# Designing a nanobody against an ArnR1-like winged helix-turn-helix protein

The target is an ArnR1-like winged helix-turn-helix domain-containing protein from Methanomicrobia.

Target sequence: MAAKNERKLEVLKFVDQEGEVTSDQLVDTFGMEVHNARMQLQRYWQAGLLYRRMINRKMKQRAYKISEKGLDRISWLEENNQTFSARMRRIVKRMGKRMIT

Starting nanobody, numbered sequentially: QVKLEESGGGLVQAGGSLRLSCAASGSVRRIFIMGWFRQAPGKEREFVADISVYLGITYYADSVKGRFTIYRDNYKNTVYLQMNSLKPEDTAVYYCNARNPYRNEEYWGQGTQVTVSS

A model of the two together, with the target as the first chain:
């Protein structure tokens, strides 16, 4: 449950930082399956968190950018979910510990 | 592929301060966590501090809390470690580390020597 909100926040901030993203950029950056990346962006667009535009009609490829509601959601997640870092911190500690050992 | 370049190491007297820098280049969009580890001669490499790229949240080893501060400059893909109140036991090679936990990717710099004389 907290992992969904952490990935949601990171995806939304990635979109904001990049300005405009495609599902392929989520696949590359987050290691998502193509289908999951497409569905995640579609769900965020349906929730009003992203705007989208068609960039390849034949391939049905879309680009997404952050909406004003999306920016508000980012701010809310940052302010109200400080335990996000605890879960992400655990993953990082395990990886770093494995490297040392 | 990510390349990390550390700088800012050197010789300093106990009680002094240093600031380490680590600049990331290459596939920097894949980096989610940046931080520092250190290794003293004859000892295992140990965690010092890290920062979440997107969340901005920091973590410190107990031995450095209150003395060291990690922060980053999003604009330059650079992380800094401000080291205050340095002690001889802080003497080590300091390594920059960058991670993508989603892809199980981890990158290391070549290290920068910090020597704290008594």
């Amino acid at each position: 449950m907290a992992a969904k909100n952490e990935r949601k926040l990171e995806v939304l901030k990635f979109v904001d930082q990049e300005g405009e993203v495609t599902s392929d950029q989520l696949v590359d950056t987050f290691g998502m399956e193509v289908h999951n990346a497409r569905m995640q962006l579609q769900r965020y667009w349906q929730a009003g968190l992203l705007y989208r535009r068609m960039i390849n009609r034949k391939m049905k490829q879309r680009a997404y950018k952050i909406s004003e509601k999306g920016l508000d959601r980012i701010s809310w997640l940052e302010e109200n979910n400080q335990t996000f870092s605890a879960r992400m911190r655990r993953i990082v500690k395990r990886m770093g510990k494995r490297m040392i050992t | 592929q990510v390349k990390l370049e550390e700088s800012g190491g050197g010789l300093v007297q106990a009680g002094g301060s240093l600031r380490l820098s680590c600049a990331a280049s290459g596939s920097v969009r894949r980096i989610f966590i940046m931080g520092w580890f250190r290794q003293a001669p004859g000892k295992e490499r140990e965690f010092v501090a890290d920062i979440s790229v997107y969340l901005g949240i920091t973590y410190y080893a107990d031995s450095v809390k209150g003395r060291f501060t990690i922060y980053r400059d999003n604009y330059k893909n650079t992380v800094y470690l401000q080291m205050n109140s340095l002690k001889p036991e802080d003497t080590a090679v300091y390594y920059c580390n960058a991670r993508n936990p989603y892809r199980n990717e981890e990158y290391w710099g070549q290290g920068t020597q910090v020597t704290v004389s008594s």

All structures and binding changes here are computational predictions, not measurements.

## N100→T

The N100→T variant is predicted to associate far less readily than the running best, the starting nanobody. In CDR3, N100 hydrogen-bonds to the backbone of target T29, whereas the threonine variant has no reliable pose. The shorter, branched side chain may be unable to make that bond, and N100 stays.

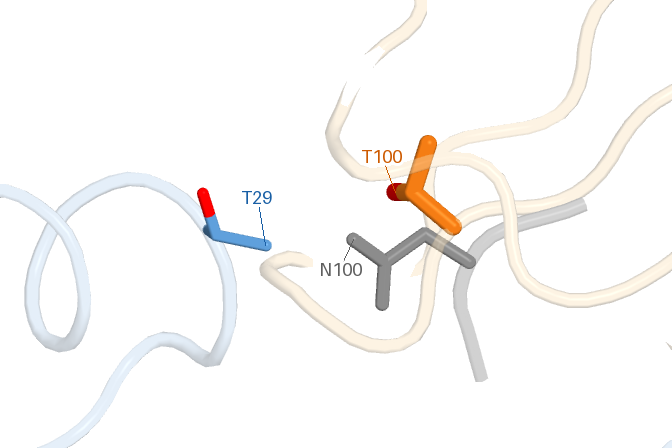
N100→T laid onto the earlier pose near target T29, with the old side chain gray, the new one orange and target residues blue. Dashes in these pictures mark polar contacts in a single prediction; the text goes by what most predictions agree on, which may be fewer bonds.

## D50→G

With CDR2's D50 changed to glycine, the binder is expected to bind more strongly. D50 forms a salt bridge with target R89, while glycine only grazes target V92. The binder shifts, bringing its F47, S52 and Y54 against target V92, F84 and E10, respectively, and ending a like-charge encounter between its R99 and target R89. That new fit seems worth more than the salt bridge, and G50 joins the running best.

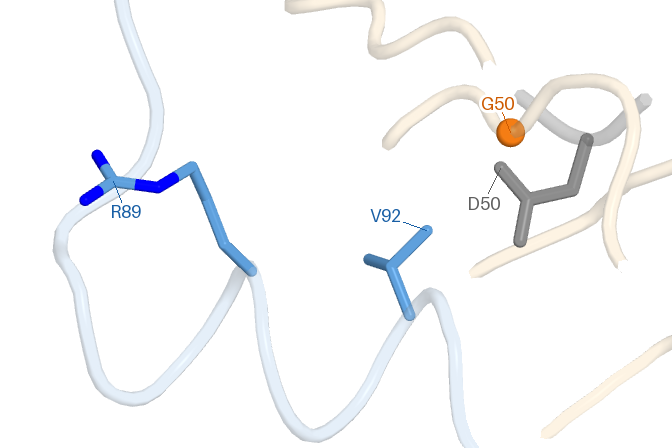
D50→G with target R89 and V92.

## Y102→F

Against the running best, Y102→F likely loses on binding by a wide margin. This CDR3 tyrosine rests against target R7, E10 and F30 and hydrogen-bonds to E10. Phenylalanine yields no trustworthy pose. Since it lacks only the hydroxyl, the bond to E10 looks important, and Y102 remains.

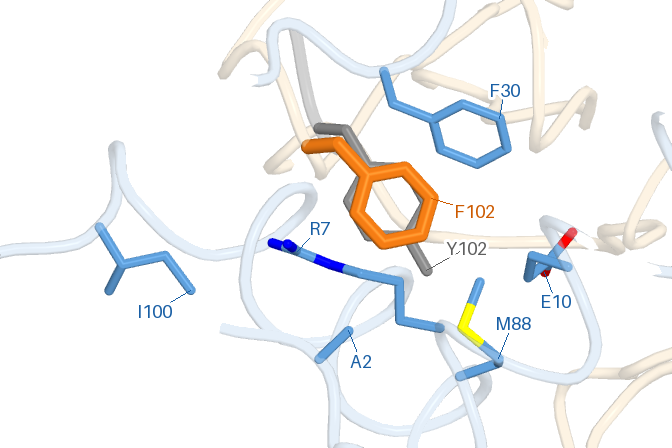
Y102→F with target residues including R7, E10 and F30.

## Y59→K

With Y59→K, the modelled binder grips the target worse. The CDR2 tyrosine spreads across target F84, R89, V92 and K93, but lysine keeps only V92, and the shifted pose costs binder I33 and F47 contacts too. A flexible, positive chain is probably a poor substitute for a ring on this partly hydrophobic, partly positive surface. Y59 is retained.

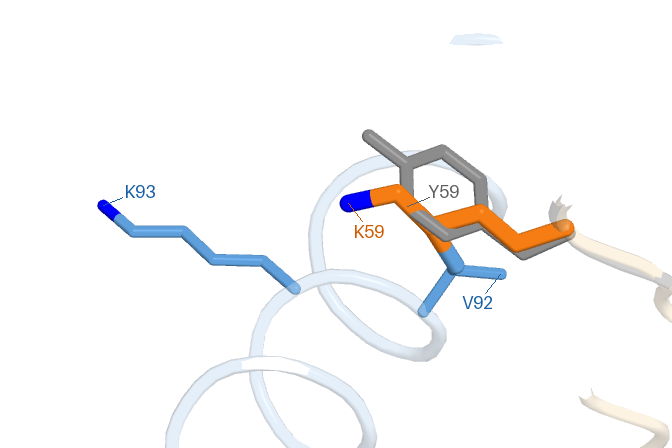
Y59→K near target V92 and K93, with the old binder laid onto the new pose.

## L55→F

Predicted binding deteriorates with L55→F. Leucine in CDR2 fits against target E6, L9 and E10. Phenylalanine gives up E6 and reaches K13, E78 and F84, but the pose moves, and neighboring binder residues S52, Y54 and I57 lose contacts. Despite gains elsewhere, the larger ring appears to unsettle its own loop, so leucine stays.

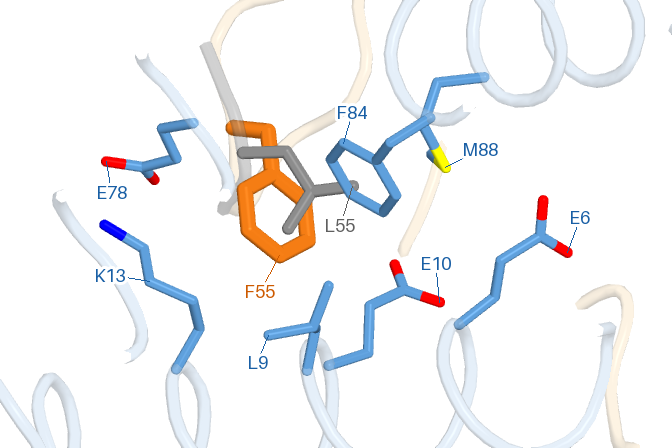
L55→F with target residues including E6, L9, E10, K13 and F84.

## S52→I

The S52→I variant is predicted to associate far less readily than the running best. The small CDR2 serine lies against target F84, and no dependable pose emerges with isoleucine. A hydrophobic side chain might seem a natural partner for F84, but there may be too little room. S52 is kept.

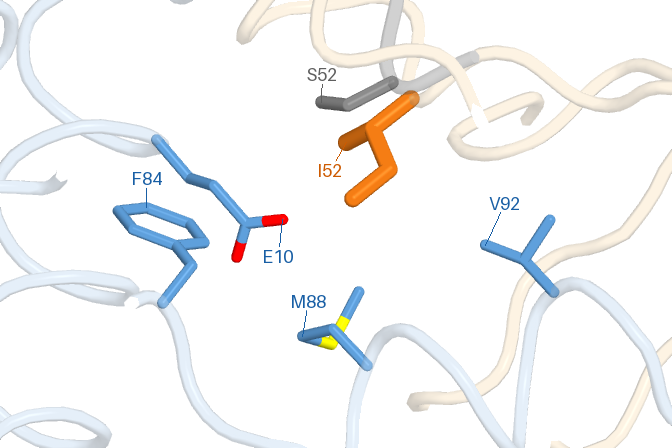
S52→I with target E10, F84, M88 and V92.

## Y54→I

If CDR2's Y54 becomes isoleucine, the binder is expected to bind less strongly. Tyrosine covers target E10, K13, F14 and Q17, with a backbone hydrogen bond to K13. Isoleucine packs only against K13 and F14, and its backbone bonds to Q17 instead. Binder L55 and R103 also lose contacts. The broad ring probably covers this helix face better, and it stays.

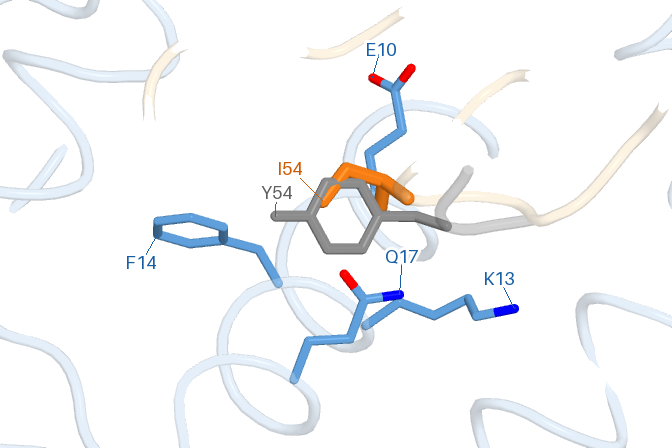
Y54→I with target E10, K13, F14 and Q17.

## S52→N

Against the running best, S52→N likely loses on binding. Asparagine trades serine's contact with target F84 for a hydrogen bond to target E10. The pose shifts, and although binder Y59 gains target M88, binder I33, F47 and I57 lose packing. Both larger side chains fare worse here, suggesting that size matters, so serine remains.

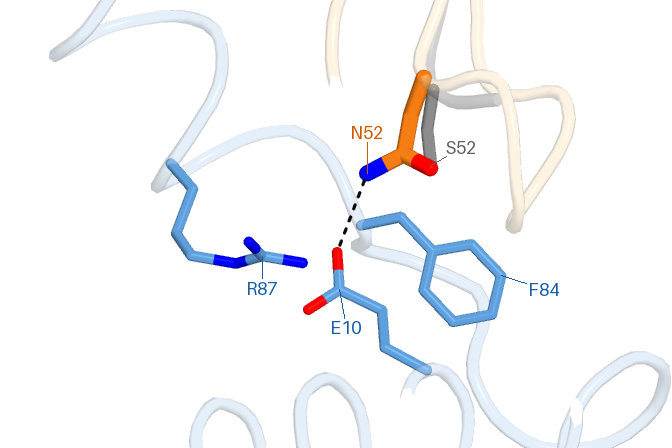
S52→N with target E10, F84 and R87.

## R99→K

With R99→K, the modelled binder grips the target better. In the current pose, this CDR3 arginine hydrogen-bonds to the backbone of target I91, V92 and R94. Lysine keeps the bonds to V92 and R94 and packs against I91 and R94, while binder I33 gains target M88 and Y54 loses target Q17. The slimmer side chain may nestle more closely while still serving the backbone carbonyls. K99 is carried forward.

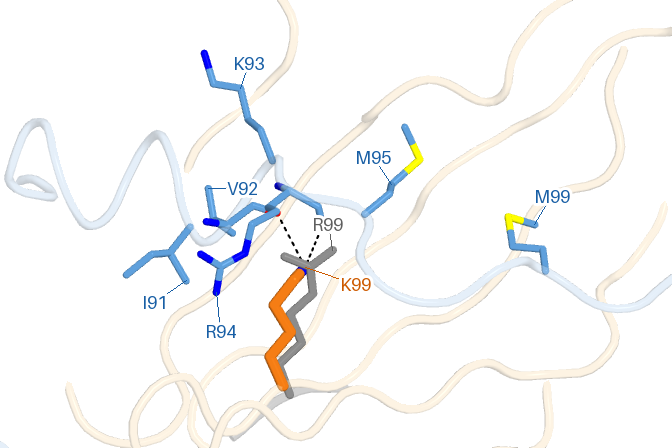
R99→K with target residues including I91, V92 and R94.

## T58→N

Relative to the running best, predicted binding is essentially unchanged by T58→N. Both side chains merely brush target F84, so this CDR2 position seems to contribute little. The running best keeps T58.

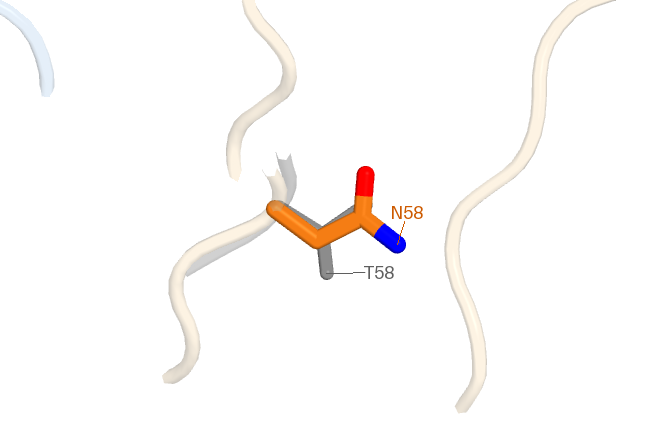
T58→N, with no target residue close enough to be drawn.

## F32→I

The F32→I variant is predicted to associate more readily than the running best. In CDR1, phenylalanine touches target E10, T29 and F30, and isoleucine only F30. Binder R29 gains a backbone hydrogen bond to target T29, while Y54 regains target Q17 but loses K13. The contacts do not clearly explain the gain, though a smaller hydrophobic residue may let the loop settle. I32 enters the running best.

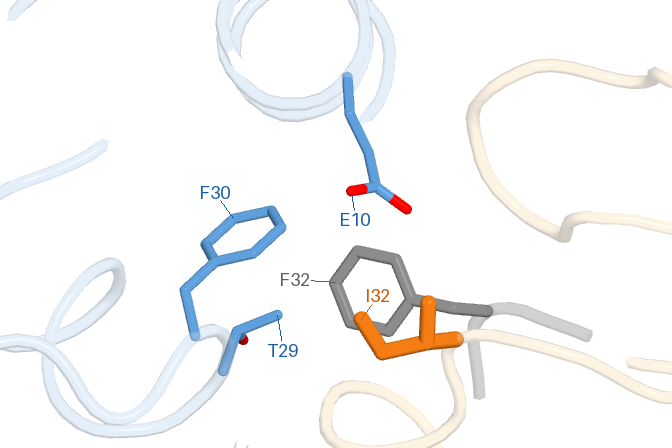
F32→I with target E10, T29 and F30.

## Y102→K

If Y102 becomes lysine, the binder is expected to bind far less strongly. Lysine still touches target F30, but it loses the hydrogen bond to target E10 and puts a positive charge near target R7. Binder S52 and I57 lose contacts as well. Repulsion probably compounds the missing bond, and tyrosine stays.

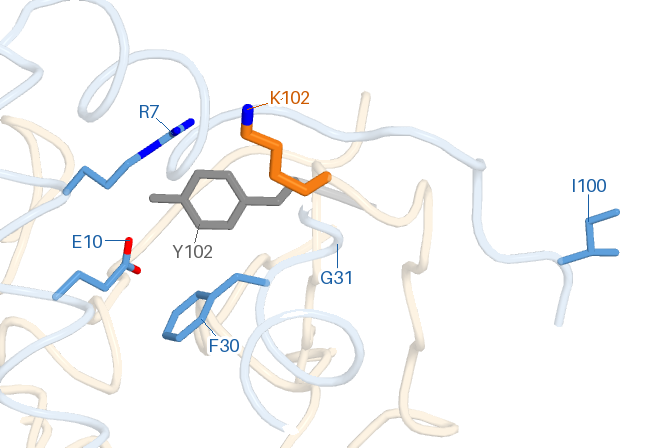
Y102→K with target residues including R7, E10 and F30.

## N104→F

Against the running best, N104→F likely ties on binding. The CDR3 asparagine only skims target R98, M99 and I100, and phenylalanine finds no consistent contact. Extra hydrophobic surface seems to offer little without a partner, so N104 is left in place.

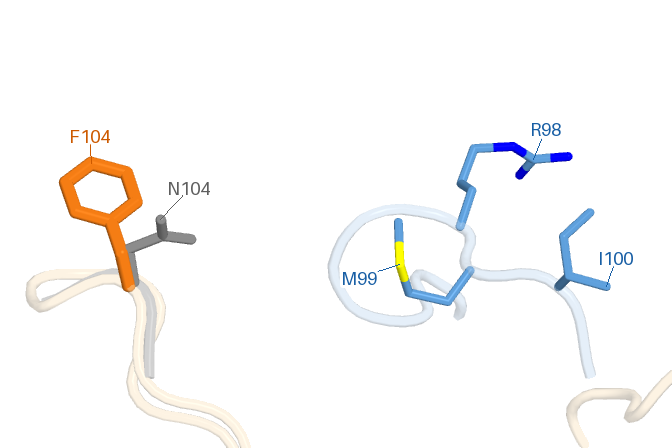
N104→F with target R98, M99 and I100.

## Y102→H

With Y102→H, the modelled binder grips the target worse. Histidine keeps a ring against target F30 and hydrogen-bonds to target R7, but loses tyrosine's bond to E10. That may explain a milder setback than with phenylalanine or lysine. None of these replacements shows the E10 bond, and Y102 stays.

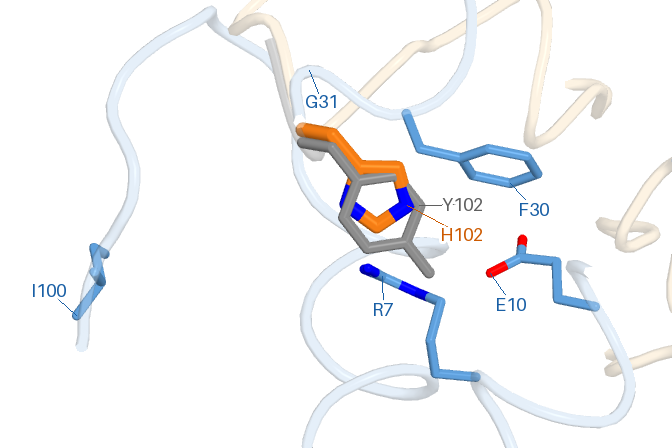
Y102→H with target residues including R7, E10 and F30.

## R29→S

Predicted binding holds about steady with R29→S. Serine gives up this CDR1 arginine's packing and salt bridge with target E18 but preserves the backbone hydrogen bond to target T29, and binder Y54 regains target K13. The salt bridge appears dispensable, though with no gain to adopt, R29 remains.

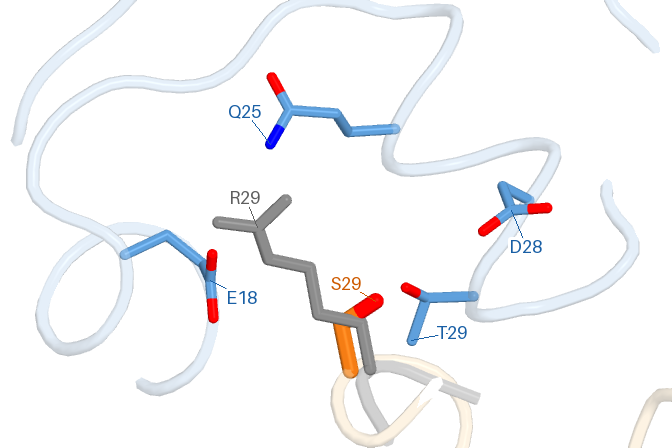
R29→S with target E18, Q25, D28 and T29.

## I32→S

The I32→S variant is predicted to associate far less readily than the running best. Isoleucine sits against target F30, whereas serine loses that contact and scarcely reaches target E10. Both phenylalanine and isoleucine cover F30, so this position seems to need a hydrophobic side chain large enough to do so. I32 is kept.

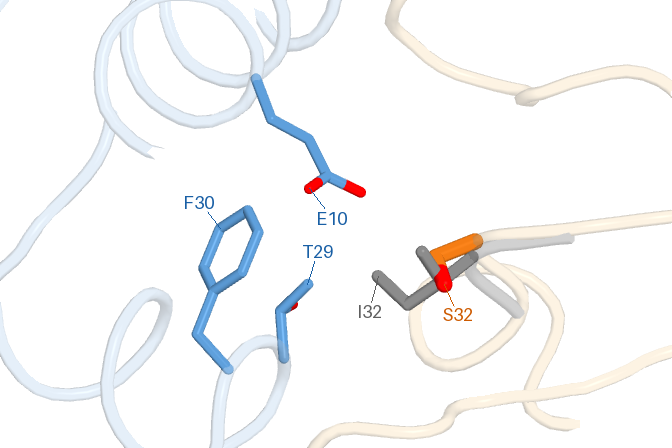
I32→S with target E10, T29 and F30.

## The final design

The best design combines D50→G, R99→K and F32→I. It is predicted to bind far better than the starting nanobody, with moderate confidence in the modelled interface.

Final sequence: QVKLEESGGGLVQAGGSLRLSCAASGSVRRIIIMGWFRQAPGKEREFVAGISVYLGITYYADSVKGRFTIYRDNYKNTVYLQMNSLKPEDTAVYYCNAKNPYRNEEYWGQGTQVTVSS

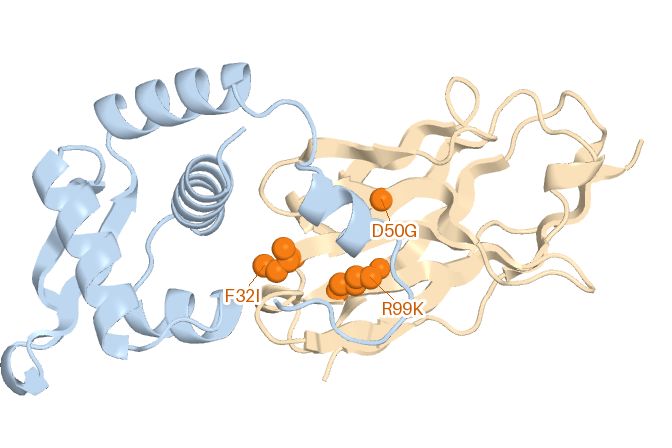
The final complex, with the target pale blue, the binder pale orange and side chains that differ from the start as orange spheres.

## What this target wants from a binder

Around target E10, T29 and F30, the predictions favor precise chemistry: binder Y102 bonding to E10, N100 bonding to the T29 backbone, and a medium-sized hydrophobic residue, I32, against F30. Along the target helix from E6 to Q17, they prefer the broad ring of binder Y54 and the compact L55.

On the target surface from F84 to R94, they favor an aromatic ring at binder position 59, small residues at 50 and 52, and lysine at 99 to meet the target's backbone. Binder positions 29, 58 and 104 tolerate the replacements tried.

The predictions argue against enlarging binder positions 52 or 55, putting a small polar residue at 32, or placing positive charge beside target R7. They also caution against prizing every salt bridge: the one to target E18 can go at no apparent cost, and giving up the one to target R89 accompanies a better predicted fit.